# Reading a nanobody interface on PTS lactose/cellobiose transporter subunit IIA

The target is PTS lactose/cellobiose transporter subunit IIA from Anaerococcus.

Target sequence: MNNLEEICMQLITFAGSAKSSYIEAMTQARYGELDRARDLISKGKDAYSKCHEIHQQMFTENFNLDESMKTILLVHAEDQMMASETICILAEEIIKSYERIINLENKGES

Starting nanobody, numbered sequentially along the chain: QVQLQESGGGLVQAGGSLRLSCAASGSIFEFEGMGWYRQAPGKQREFVAISYLGRLVYAGSVKGRFTISRDNAKNTVYLQMNSLEPEDTAVYYCNVDVRGLAYWGQGTQVTVSA

Predicted structure:
């Protein structure tokens, strides 16, 4: 039986794992490794899909939120999920930007 | 870049004990979370235990048998595993969280024989 704290830790963990992958994707794109960057985006989205599955369980279960720490942890888990979505959007834009930069550099050589 | 070094895995008889360690480095910020997941062959990675912002959280299947602790001066988390059962056989992965980013170790094999 999973309690709310266990669920929130898993949400925080997998949201954090997704964010780590998205940030590394941007780093790889900066160094011109666009295929690796896209693989890292995909890896991050896989981790985030685990968050989505776990998060949906909260809407089908009846949790008691009568403890302030459980409420604080839930709010933190939700803000980490929102942050992960935002970083994914930004990482994809950064990769597109580096792709344009690399293409311009290649045209300058030819 | 955050680096994790796991140790302490091995082969043990049912009822025995092992202590896992994971040392974290490569961040100037304190690690907010340090913990463990595990993955048995053919199964998804599952939560075991974490120390997060001063709270200790355990999966129900290990509560009372496993104890997590950490040494903040060394950025090291420990998992004391007692009363091991064959069902605890898995690769155990260190997991750390710093500033909302999570990182994983390469894993250490724990094998519990009947």
């Amino acid at each position: 039986m999973n309690n709310l704290e266990e669920i929130c830790m898993q949400l925080i963990t997998f949201a954090g794992s997704a964010k780590s992958s998205y940030i590394e994707a941007m780093t790889q794109a900066r160094y011109g490794e666009l295929d690796r960057a896209r693989d890292l985006i995909s890896k991050g989205k896989d981790a985030y899909s685990k968050c989505h599955e776990i998060h949906q369980q909260m809407f089908t279960e009846n949790f008691n939120l009568d403890e302030s720490m459980k409420t604080i942890l839930l709010v933190h888990a939700e803000d980490q999920m929102m942050a992960s979505e935002t970083i994914c959007i930004l990482a994809e834009e950064i990769i597109k930007s580096y792709e344009r930069i690399i293409n311009l550099e290649n045209k300058g050589e030819s | 870049q955050v680096q994790l070094q796991e140790s302490g895995g091995g082969l043990v008889q049912a009822g025995g004990s092992l202590r896992l360690s994971c040392a974290a480095s490569g961040s100037i910020f304190e690690f907010e979370g340090m913990g463990w997941y595990r993955q048995a062959p053919g199964k998804q990675r599952e939560f075991v235990a974490i120390s997060y912002l001063g709270r200790l959280v355990y999966a129900g299947s290990v509560k009372g048998r496993f104890t997590i602790s950490r040494d903040n001066a060394k950025n090291t988390v420990y998992l004391q595993m007692n009363s091991l059962e064959p069902e605890d056989t898995a690769v155990y992965y260190c997991n750390v969280d710093v500033r909302g980013l999570a990182y994983w170790g390469q894993g250490t094999q724990v094998t519990v024989s009947a």

Every structure here is modelled, and every statement about binding is a prediction drawn from those models rather than a measurement.

## The CDR3 and CDR2 contacts

Trial 1 changes the binder's Leu101 to Gly, Ala102 to Pro and Tyr103 to Arg, all in CDR3, and is expected to reduce affinity. In the starting design, Leu101 rests on target Lys19 and Ile23, while the Ala102 backbone hydrogen-bonds to target Gly16 and Ser20. Glycine removes a side chain and proline a backbone NH, so either could undo this arrangement, but the variant cannot be placed reliably. The starting design remains the parent, the best design so far and the one that receives the next edits.

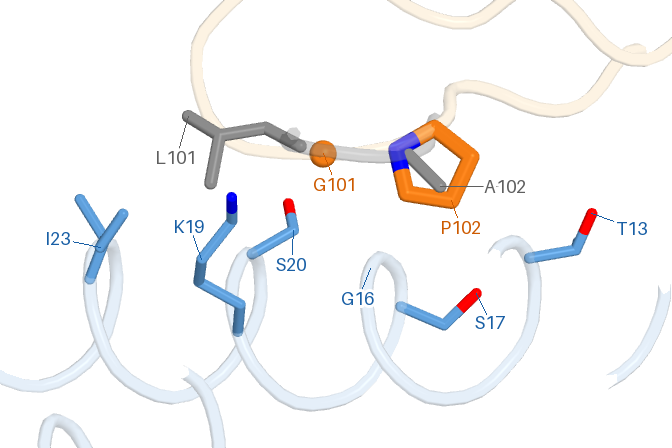
Ala102 to Pro and Leu101 to Gly, with old side chains gray, new ones orange, and target residues including Gly16, Lys19 and Ile23 blue. Here and below, any dashes link polar atoms that lie close in one sampled model; the text goes by what most predictions agree on, which may be fewer bonds.

Trial 2 combines Arg55 to Ile and Ala59 to Pro in CDR2 with Asp97 to Glu in CDR3, and predicted affinity falls. The parent's Arg55 forms a salt bridge with target Glu5 and leans on target Met69, whereas the other two residues only graze the surface. Isoleucine cannot keep that bridge, but without a trustworthy pose the responsible edit is unknown.

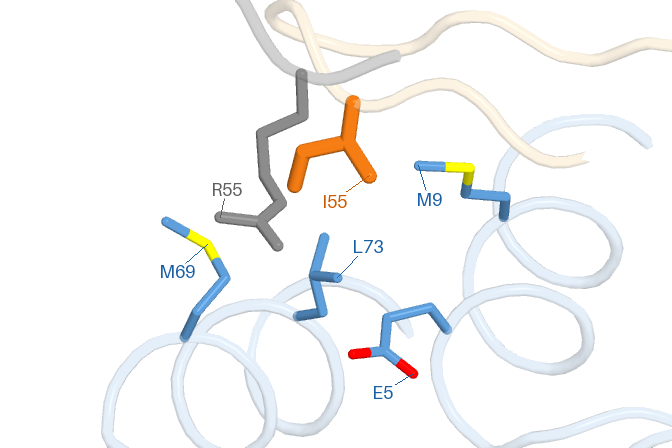
Arg55 to Ile beside target Glu5, Met9, Met69 and Leu73.

In trial 3, Val57 to Asn in CDR2, with Gly100 to Glu and Leu101 to Trp in CDR3, is expected to reduce affinity. The binder's Val57 normally lies against target Glu5 and Met9, and its Gly100 backbone bonds to target Lys19. A polar group at 57 or a bulky ring at 101 might spoil the packing, though the model is too uncertain to tell.

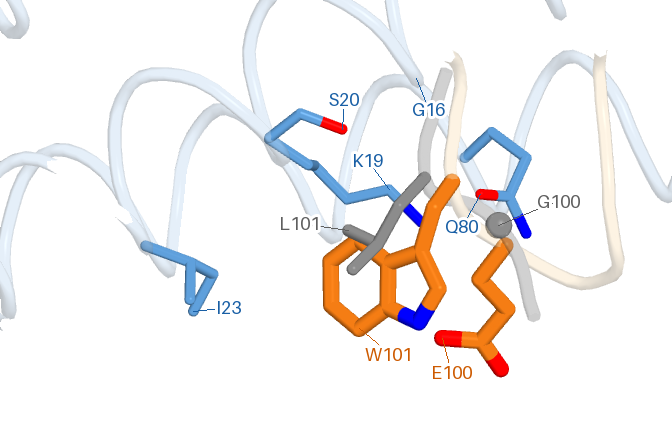
Leu101 to Trp and Gly100 to Glu near target Lys19, Ile23 and Gln80.

Trial 4 makes one edit, Arg55 to Met, which is expected to leave affinity about unchanged. The salt bridge to target Glu5 goes, while methionine keeps the contact with target Met69 and adds Leu73. Nonpolar packing seems to compensate for the lost charge pair here. The parent keeps its arginine.

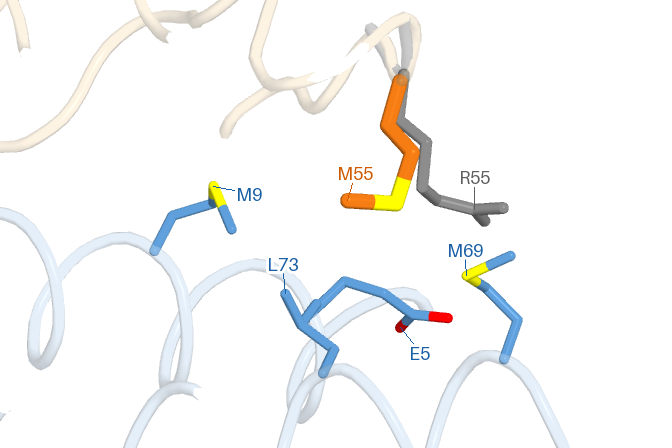
Arg55 to Met among target Glu5, Met9, Met69 and Leu73.

## Around target Ile12 and His76

Trial 5 changes Asp97 to Met in CDR3 and is expected to enhance affinity. Aspartate scarcely reaches target Ile12, whereas methionine packs against it. A carboxylate is costly to shield from water beside a hydrocarbon, so a flexible nonpolar side chain probably suits this spot better. The edit stands alone and can take the credit, and Met97 is carried forward.

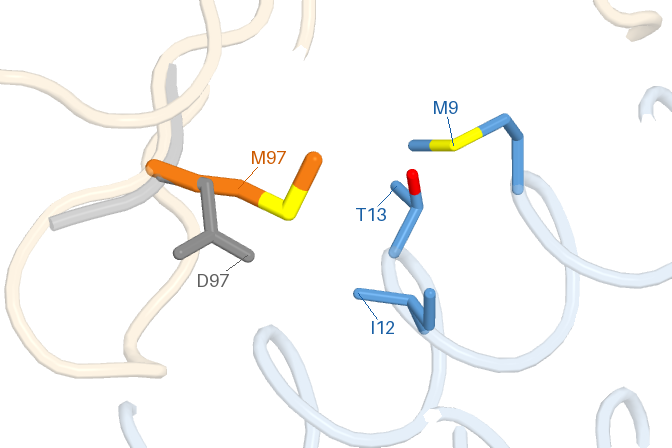
Asp97 to Met beside target Met9, Ile12 and Thr13.

Trial 6 brings Tyr52 to Glu and Ala59 to Lys in CDR2, plus Asn95 to Thr in CDR3. Together they are expected to enhance affinity. Tyr52 touches target Met9, Ile12, Leu73 and His76, hydrogen-bonding to the last; Glu52 keeps Met9 and bonds to target Thr13, which loses its bond to binder Tyr37. Lys59 has no lasting partner, and Thr95 only brushes the target.

Nearby, binder Ile50, Leu53 and Arg55 gain contacts with target Gln10, His76 and Met9, respectively. CDR2 may settle differently without the ring, but no single edit can be credited. All three enter the parent.

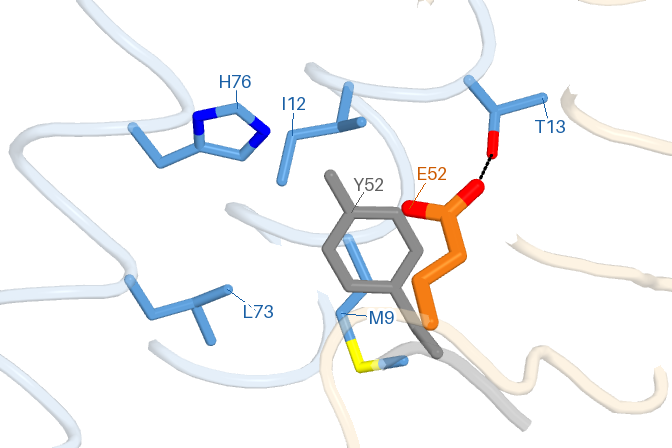
Tyr52 to Glu with target Met9, Ile12, Thr13, Leu73 and His76.

Trial 7 pairs Leu53 to Pro in CDR2 with Gly100 to Glu, and predicted affinity rises. Proline gives up the contact with target His76. Glu100 now hydrogen-bonds to that histidine and lies against target Gln80, while keeping its backbone bond to target Lys19. Binder Tyr37 regains its bond to target Thr13, although Ile50 and Arg55 shed some packing.

The reach of glutamate is an attractive explanation, but proline may also help by stiffening its loop. Glu100 was also part of the unfavorable trial 3, a reminder that a combination says little about each member. Both edits are kept.

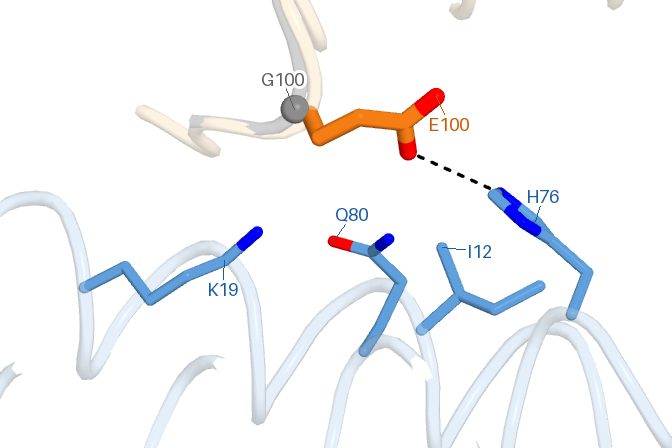
Gly100 to Glu with target Ile12, Lys19, His76 and Gln80.

With Lys59 to Leu and Met97 to Ile, trial 8 is expected to hold affinity roughly level. Position 59 stays peripheral. In this parent Met97 only skims target Ile12 and Thr13, and isoleucine does the same, suggesting that nonpolar character matters more at 97 than exact shape. The parent stands.

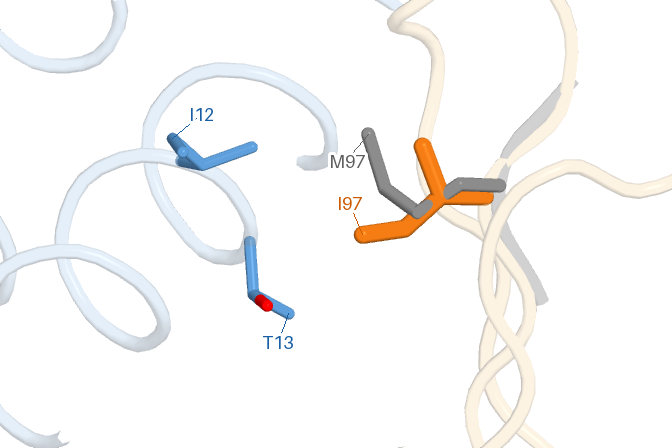
Met97 to Ile next to target Ile12 and Thr13.

## The helix face from target Glu5 to Ile23

Trial 9 introduces Val57 to Arg, Lys59 to His and Leu101 to Trp, and is expected to reduce affinity sharply. Two aliphatic contacts are altered at once, Val57 on target Glu5 and Met9, and Leu101 on target Lys19 and Ile23. The larger replacements may not fit, but no dependable pose emerges to check that.

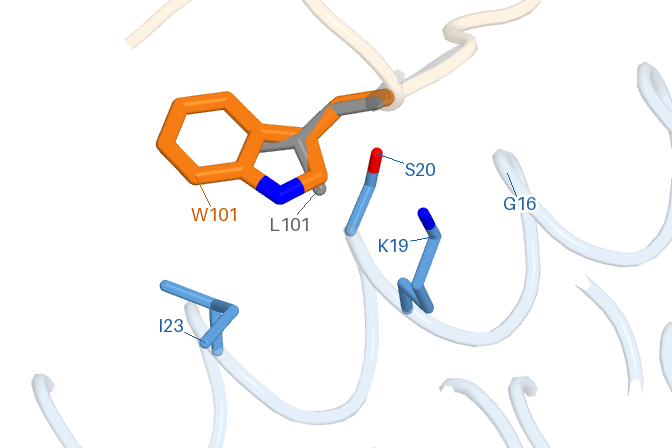
Leu101 to Trp near target Gly16, Lys19, Ser20 and Ile23.

Trial 10 changes only Ala102 to Tyr, and a large loss of affinity is predicted. Alanine nestles against target Thr13, Gly16 and Ser17, with backbone hydrogen bonds to Gly16 and Ser20. A glycine on a helix face lets a partner come very close, and tyrosine probably has no room at that distance. The variant's placement is uncertain, so the clash is an inference.

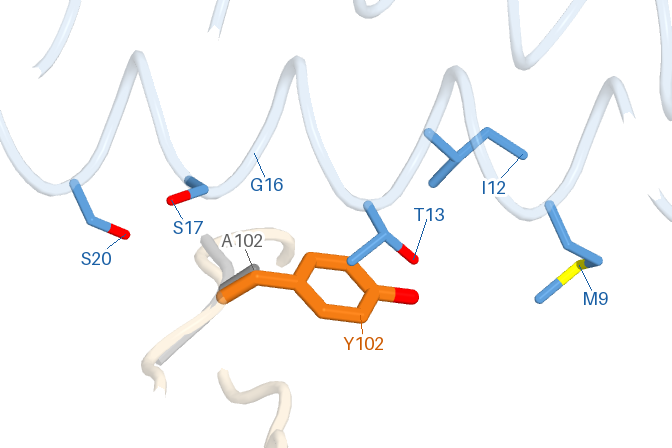
Ala102 to Tyr with target Thr13, Gly16, Ser17 and Ser20.

In trial 11, Arg55 to Leu and Leu101 to Arg are expected to reduce affinity greatly. Leu55 still meets target Leu73 but cannot pair with Glu5. Arg101 keeps target Ile23 and loses Lys19, whose positive charge may repel it. The binder's framework Trp104 also loses packing against target Phe14 and Ser17. Since an earlier parent tolerated losing the salt bridge, position 101 is the likelier culprit.

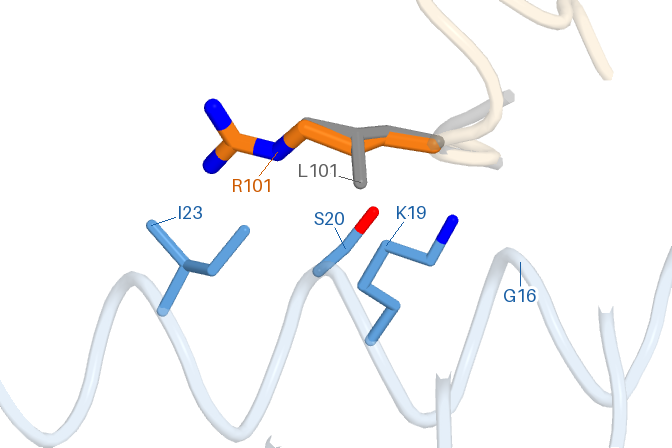
Leu101 to Arg beside target Gly16, Lys19, Ser20 and Ile23.

Trial 12 makes Ile50 to Val and Glu52 to Leu in CDR2, along with Tyr103 to Trp. Predicted affinity drops steeply. Leu52 and Trp103 preserve contacts with target Met9 and Ser20, respectively, but the shorter Val50 hardly reaches Met9. Binder Val57 also leaves that methionine, Arg55 leaves target Leu73, and Ala102 leaves target Ser17. A new backbone bond from binder Phe47 to target Gln10 apparently cannot offset this general loosening.

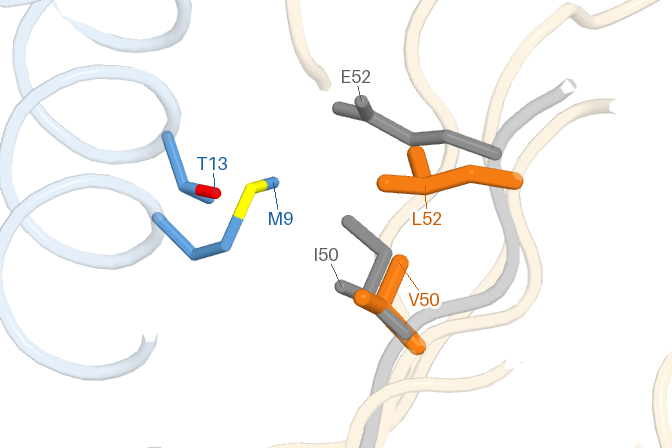
Ile50 to Val and Glu52 to Leu by target Met9 and Thr13.

Trial 13 takes Val57 to Asp, Tyr58 to His and Leu101 to Phe, a set expected to reduce affinity markedly. Asp57 loses target Glu5 and Met9, His58 loses a faint touch on target Glu6, and binder Arg55 loses both its salt bridge and its packing. Repulsion between Asp57 and this acidic stretch could be pushing CDR2 away. Phe101, meanwhile, keeps the leucine's partners and adds target Ser20.

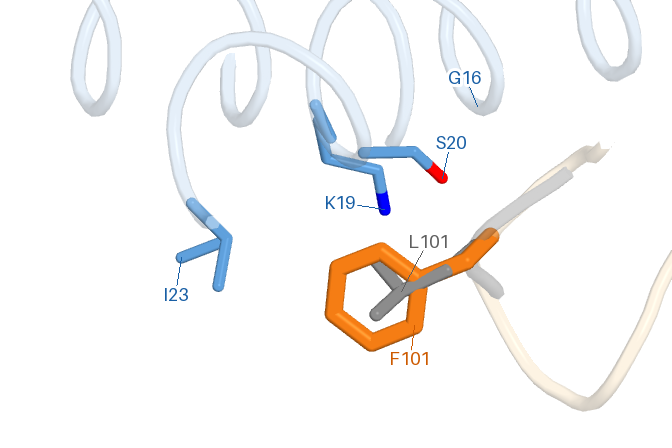
Leu101 to Phe with target Gly16, Lys19, Ser20 and Ile23.

## CDR3 between target Lys19 and Gln80

Trial 14 changes Glu52 to Phe, Lys59 to Ala and Glu100 to Gly, and is expected to reduce affinity. Position 52 still meets target Met9, and 59 remains marginal. Gly100 retains the backbone bond to target Lys19 but has nothing to offer His76 or Gln80. That loss is the most visible cause, even though binder Leu101 picks up target Ser20.

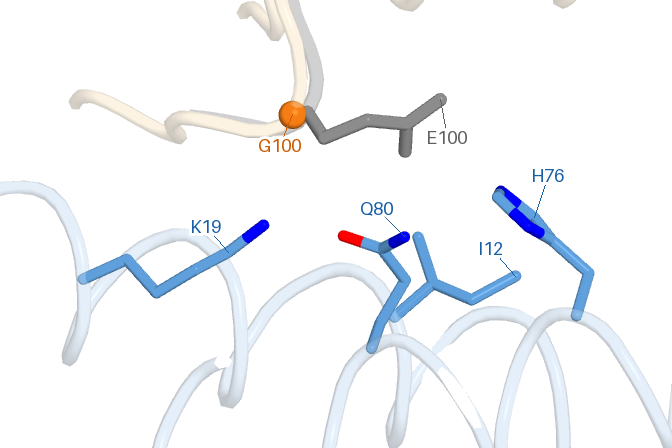
Glu100 to Gly near target Ile12, Lys19, His76 and Gln80.

For trial 15, the edits are Glu52 to Phe, Glu100 to Gly and Ala102 to Val, and weaker binding is predicted. Phe52 stays on target Met9, and position 100 again loses target His76 and Gln80. Val102 preserves all of alanine's contacts, including the backbone bonds. The site thus appears to have room for a small branched residue, though valine's own effect is not isolated.

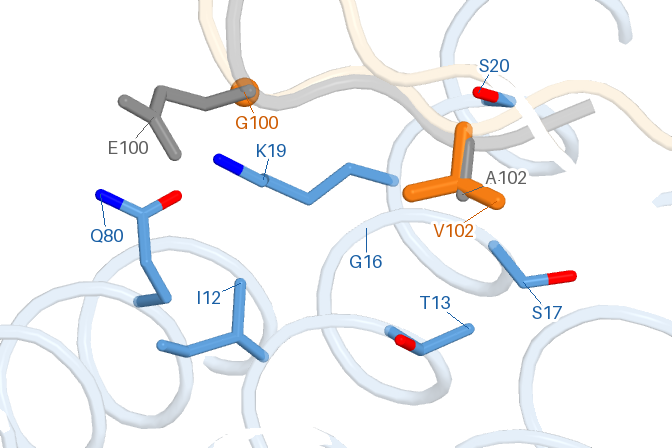
Ala102 to Val and Glu100 to Gly with target Thr13, Gly16, Lys19 and Gln80.

Trial 16 restores three starting residues through Pro53 to Leu, Lys59 to Ala and Glu100 to Gly, which is expected to reduce affinity. Leu53 only brushes target Leu73 and His76, binder Arg55 shifts from target Leu73 to Met9, and the Glu100 side-chain contacts vanish. These reversions to Gly100 all fare worse with differing companions, which supports a role for the glutamate without proving it.

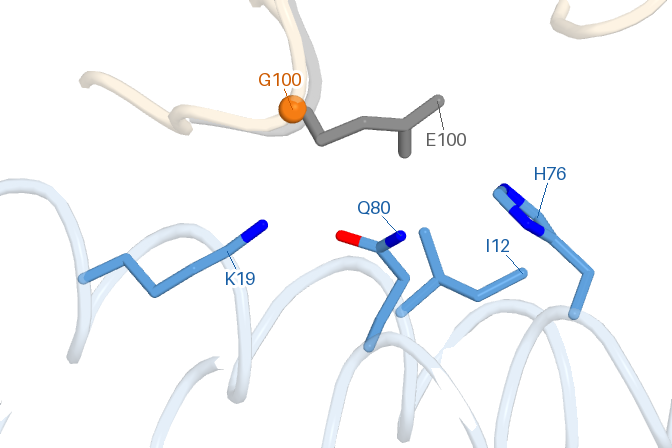
Glu100 to Gly beside target Ile12, Lys19, His76 and Gln80.

Trial 17 combines Thr95 to Ser, Glu100 to Asp and Leu101 to Lys, with a large predicted fall in affinity. Thr95 has little contact to lose. Aspartate may be too short to reach target His76, and Lys101 would put a positive charge beside target Lys19. Both ideas rest on the parent's geometry, because the variant finds no reliable binding mode.

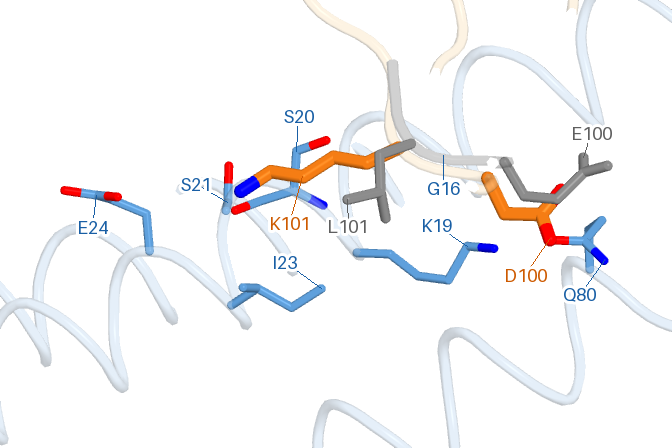
Glu100 to Asp and Leu101 to Lys, laid onto the parent's pose, near target Lys19, Ile23 and Gln80.

## Beside target Ser20 and Ile23

In trial 18, Tyr103 to Arg alone is expected to reduce affinity. Tyrosine, which only grazes target Ser20 in the starting design, lies against it in this parent, while arginine makes no persistent contact. A flat ring probably covers this spot better than a mobile charged chain, although trial 12 shows that keeping a ring here guarantees nothing.

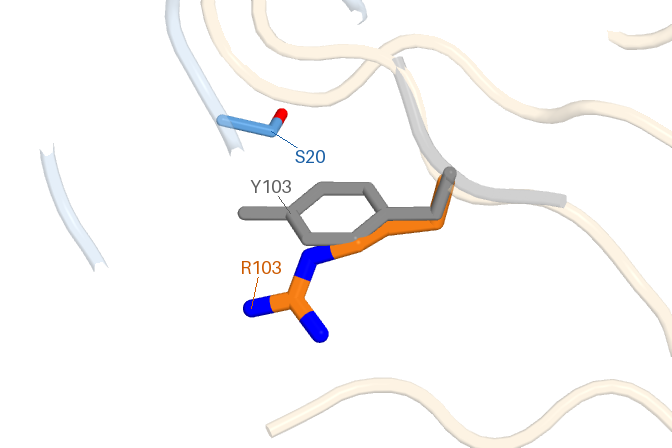
Tyr103 to Arg next to target Ser20.

Trial 19 changes Lys59 to Leu and Leu101 to Phe, and predicted affinity declines. Leu59 remains at the fringe by target Glu6, while Phe101 keeps target Lys19 and Ile23 and adds Ser20. The contacts do not explain the loss. Leu59 was part of the neutral trial 8, so suspicion falls on the fit of phenylalanine.

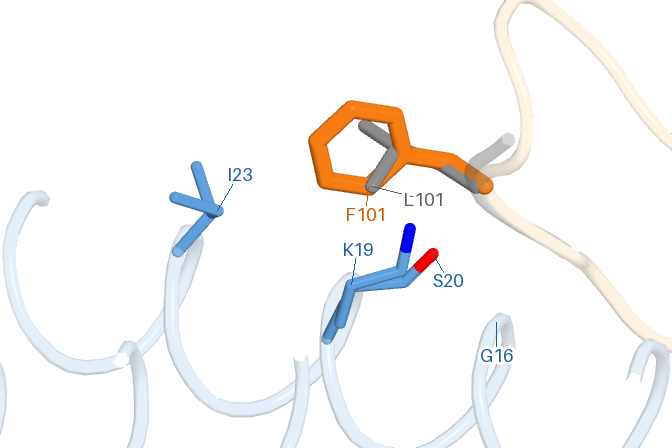
Leu101 to Phe beside target Gly16, Lys19, Ser20 and Ile23.

## The whole interface

The best design is the one made in trial 7. It carries Tyr52 to Glu, Leu53 to Pro, Ala59 to Lys, Asn95 to Thr, Asp97 to Met and Gly100 to Glu, which together are expected to enhance affinity greatly over the start. Its interface is modelled with confidence.

Final sequence: QVQLQESGGGLVQAGGSLRLSCAASGSIFEFEGMGWYRQAPGKQREFVAISEPGRLVYKGSVKGRFTISRDNAKNTVYLQMNSLEPEDTAVYYCTVMVRELAYWGQGTQVTVSA

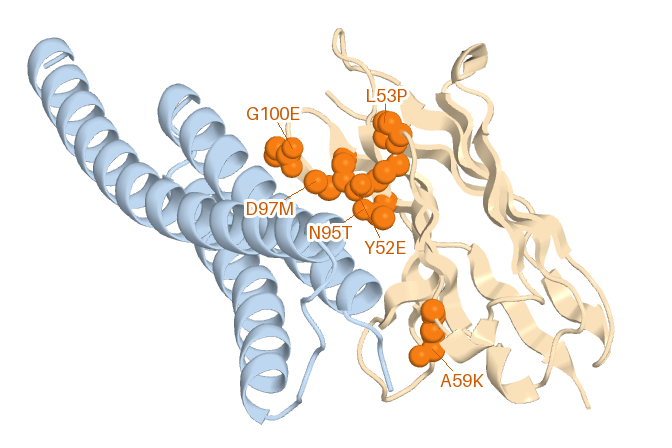
The final complex, with the target pale blue, the binder pale orange and side chains that differ from the start as orange spheres.

The predictions favor a binder that lies close along the target helix from Glu5 to Ile23. Framework residues, none of them edited, supply much of the footing: Tyr37 and Trp104 cover target Thr13 and Phe14, Phe47 meets target Glu6 and Gln10, and Gln44 bonds to target Lys50.

In CDR3, they favor a small residue at 102, whose backbone can approach target Gly16, flanked by leucine at 101 and tyrosine at 103. Every variant replacing Leu101 fares worse, though always alongside other edits. Position 100 appears best served by glutamate, long enough to reach target His76 and Gln80, and position 97 by a nonpolar residue such as methionine or isoleucine.

In CDR2, the favored arrangement keeps aliphatic Ile50 and Val57 around target Met9, with Glu52 alongside. Arginine at 55 pairs with target Glu5, although methionine serves about equally in the starting design. Pro53, Lys59 and CDR3's Thr95 make little direct contact, and their individual value is unresolved.

The predictions argue most directly against a bulky ring at 102 and arginine at 103. From combined edits, they also discourage positive charge or large rings at 101, shortening the side chains at 50 or 100, and polar or charged residues at 57.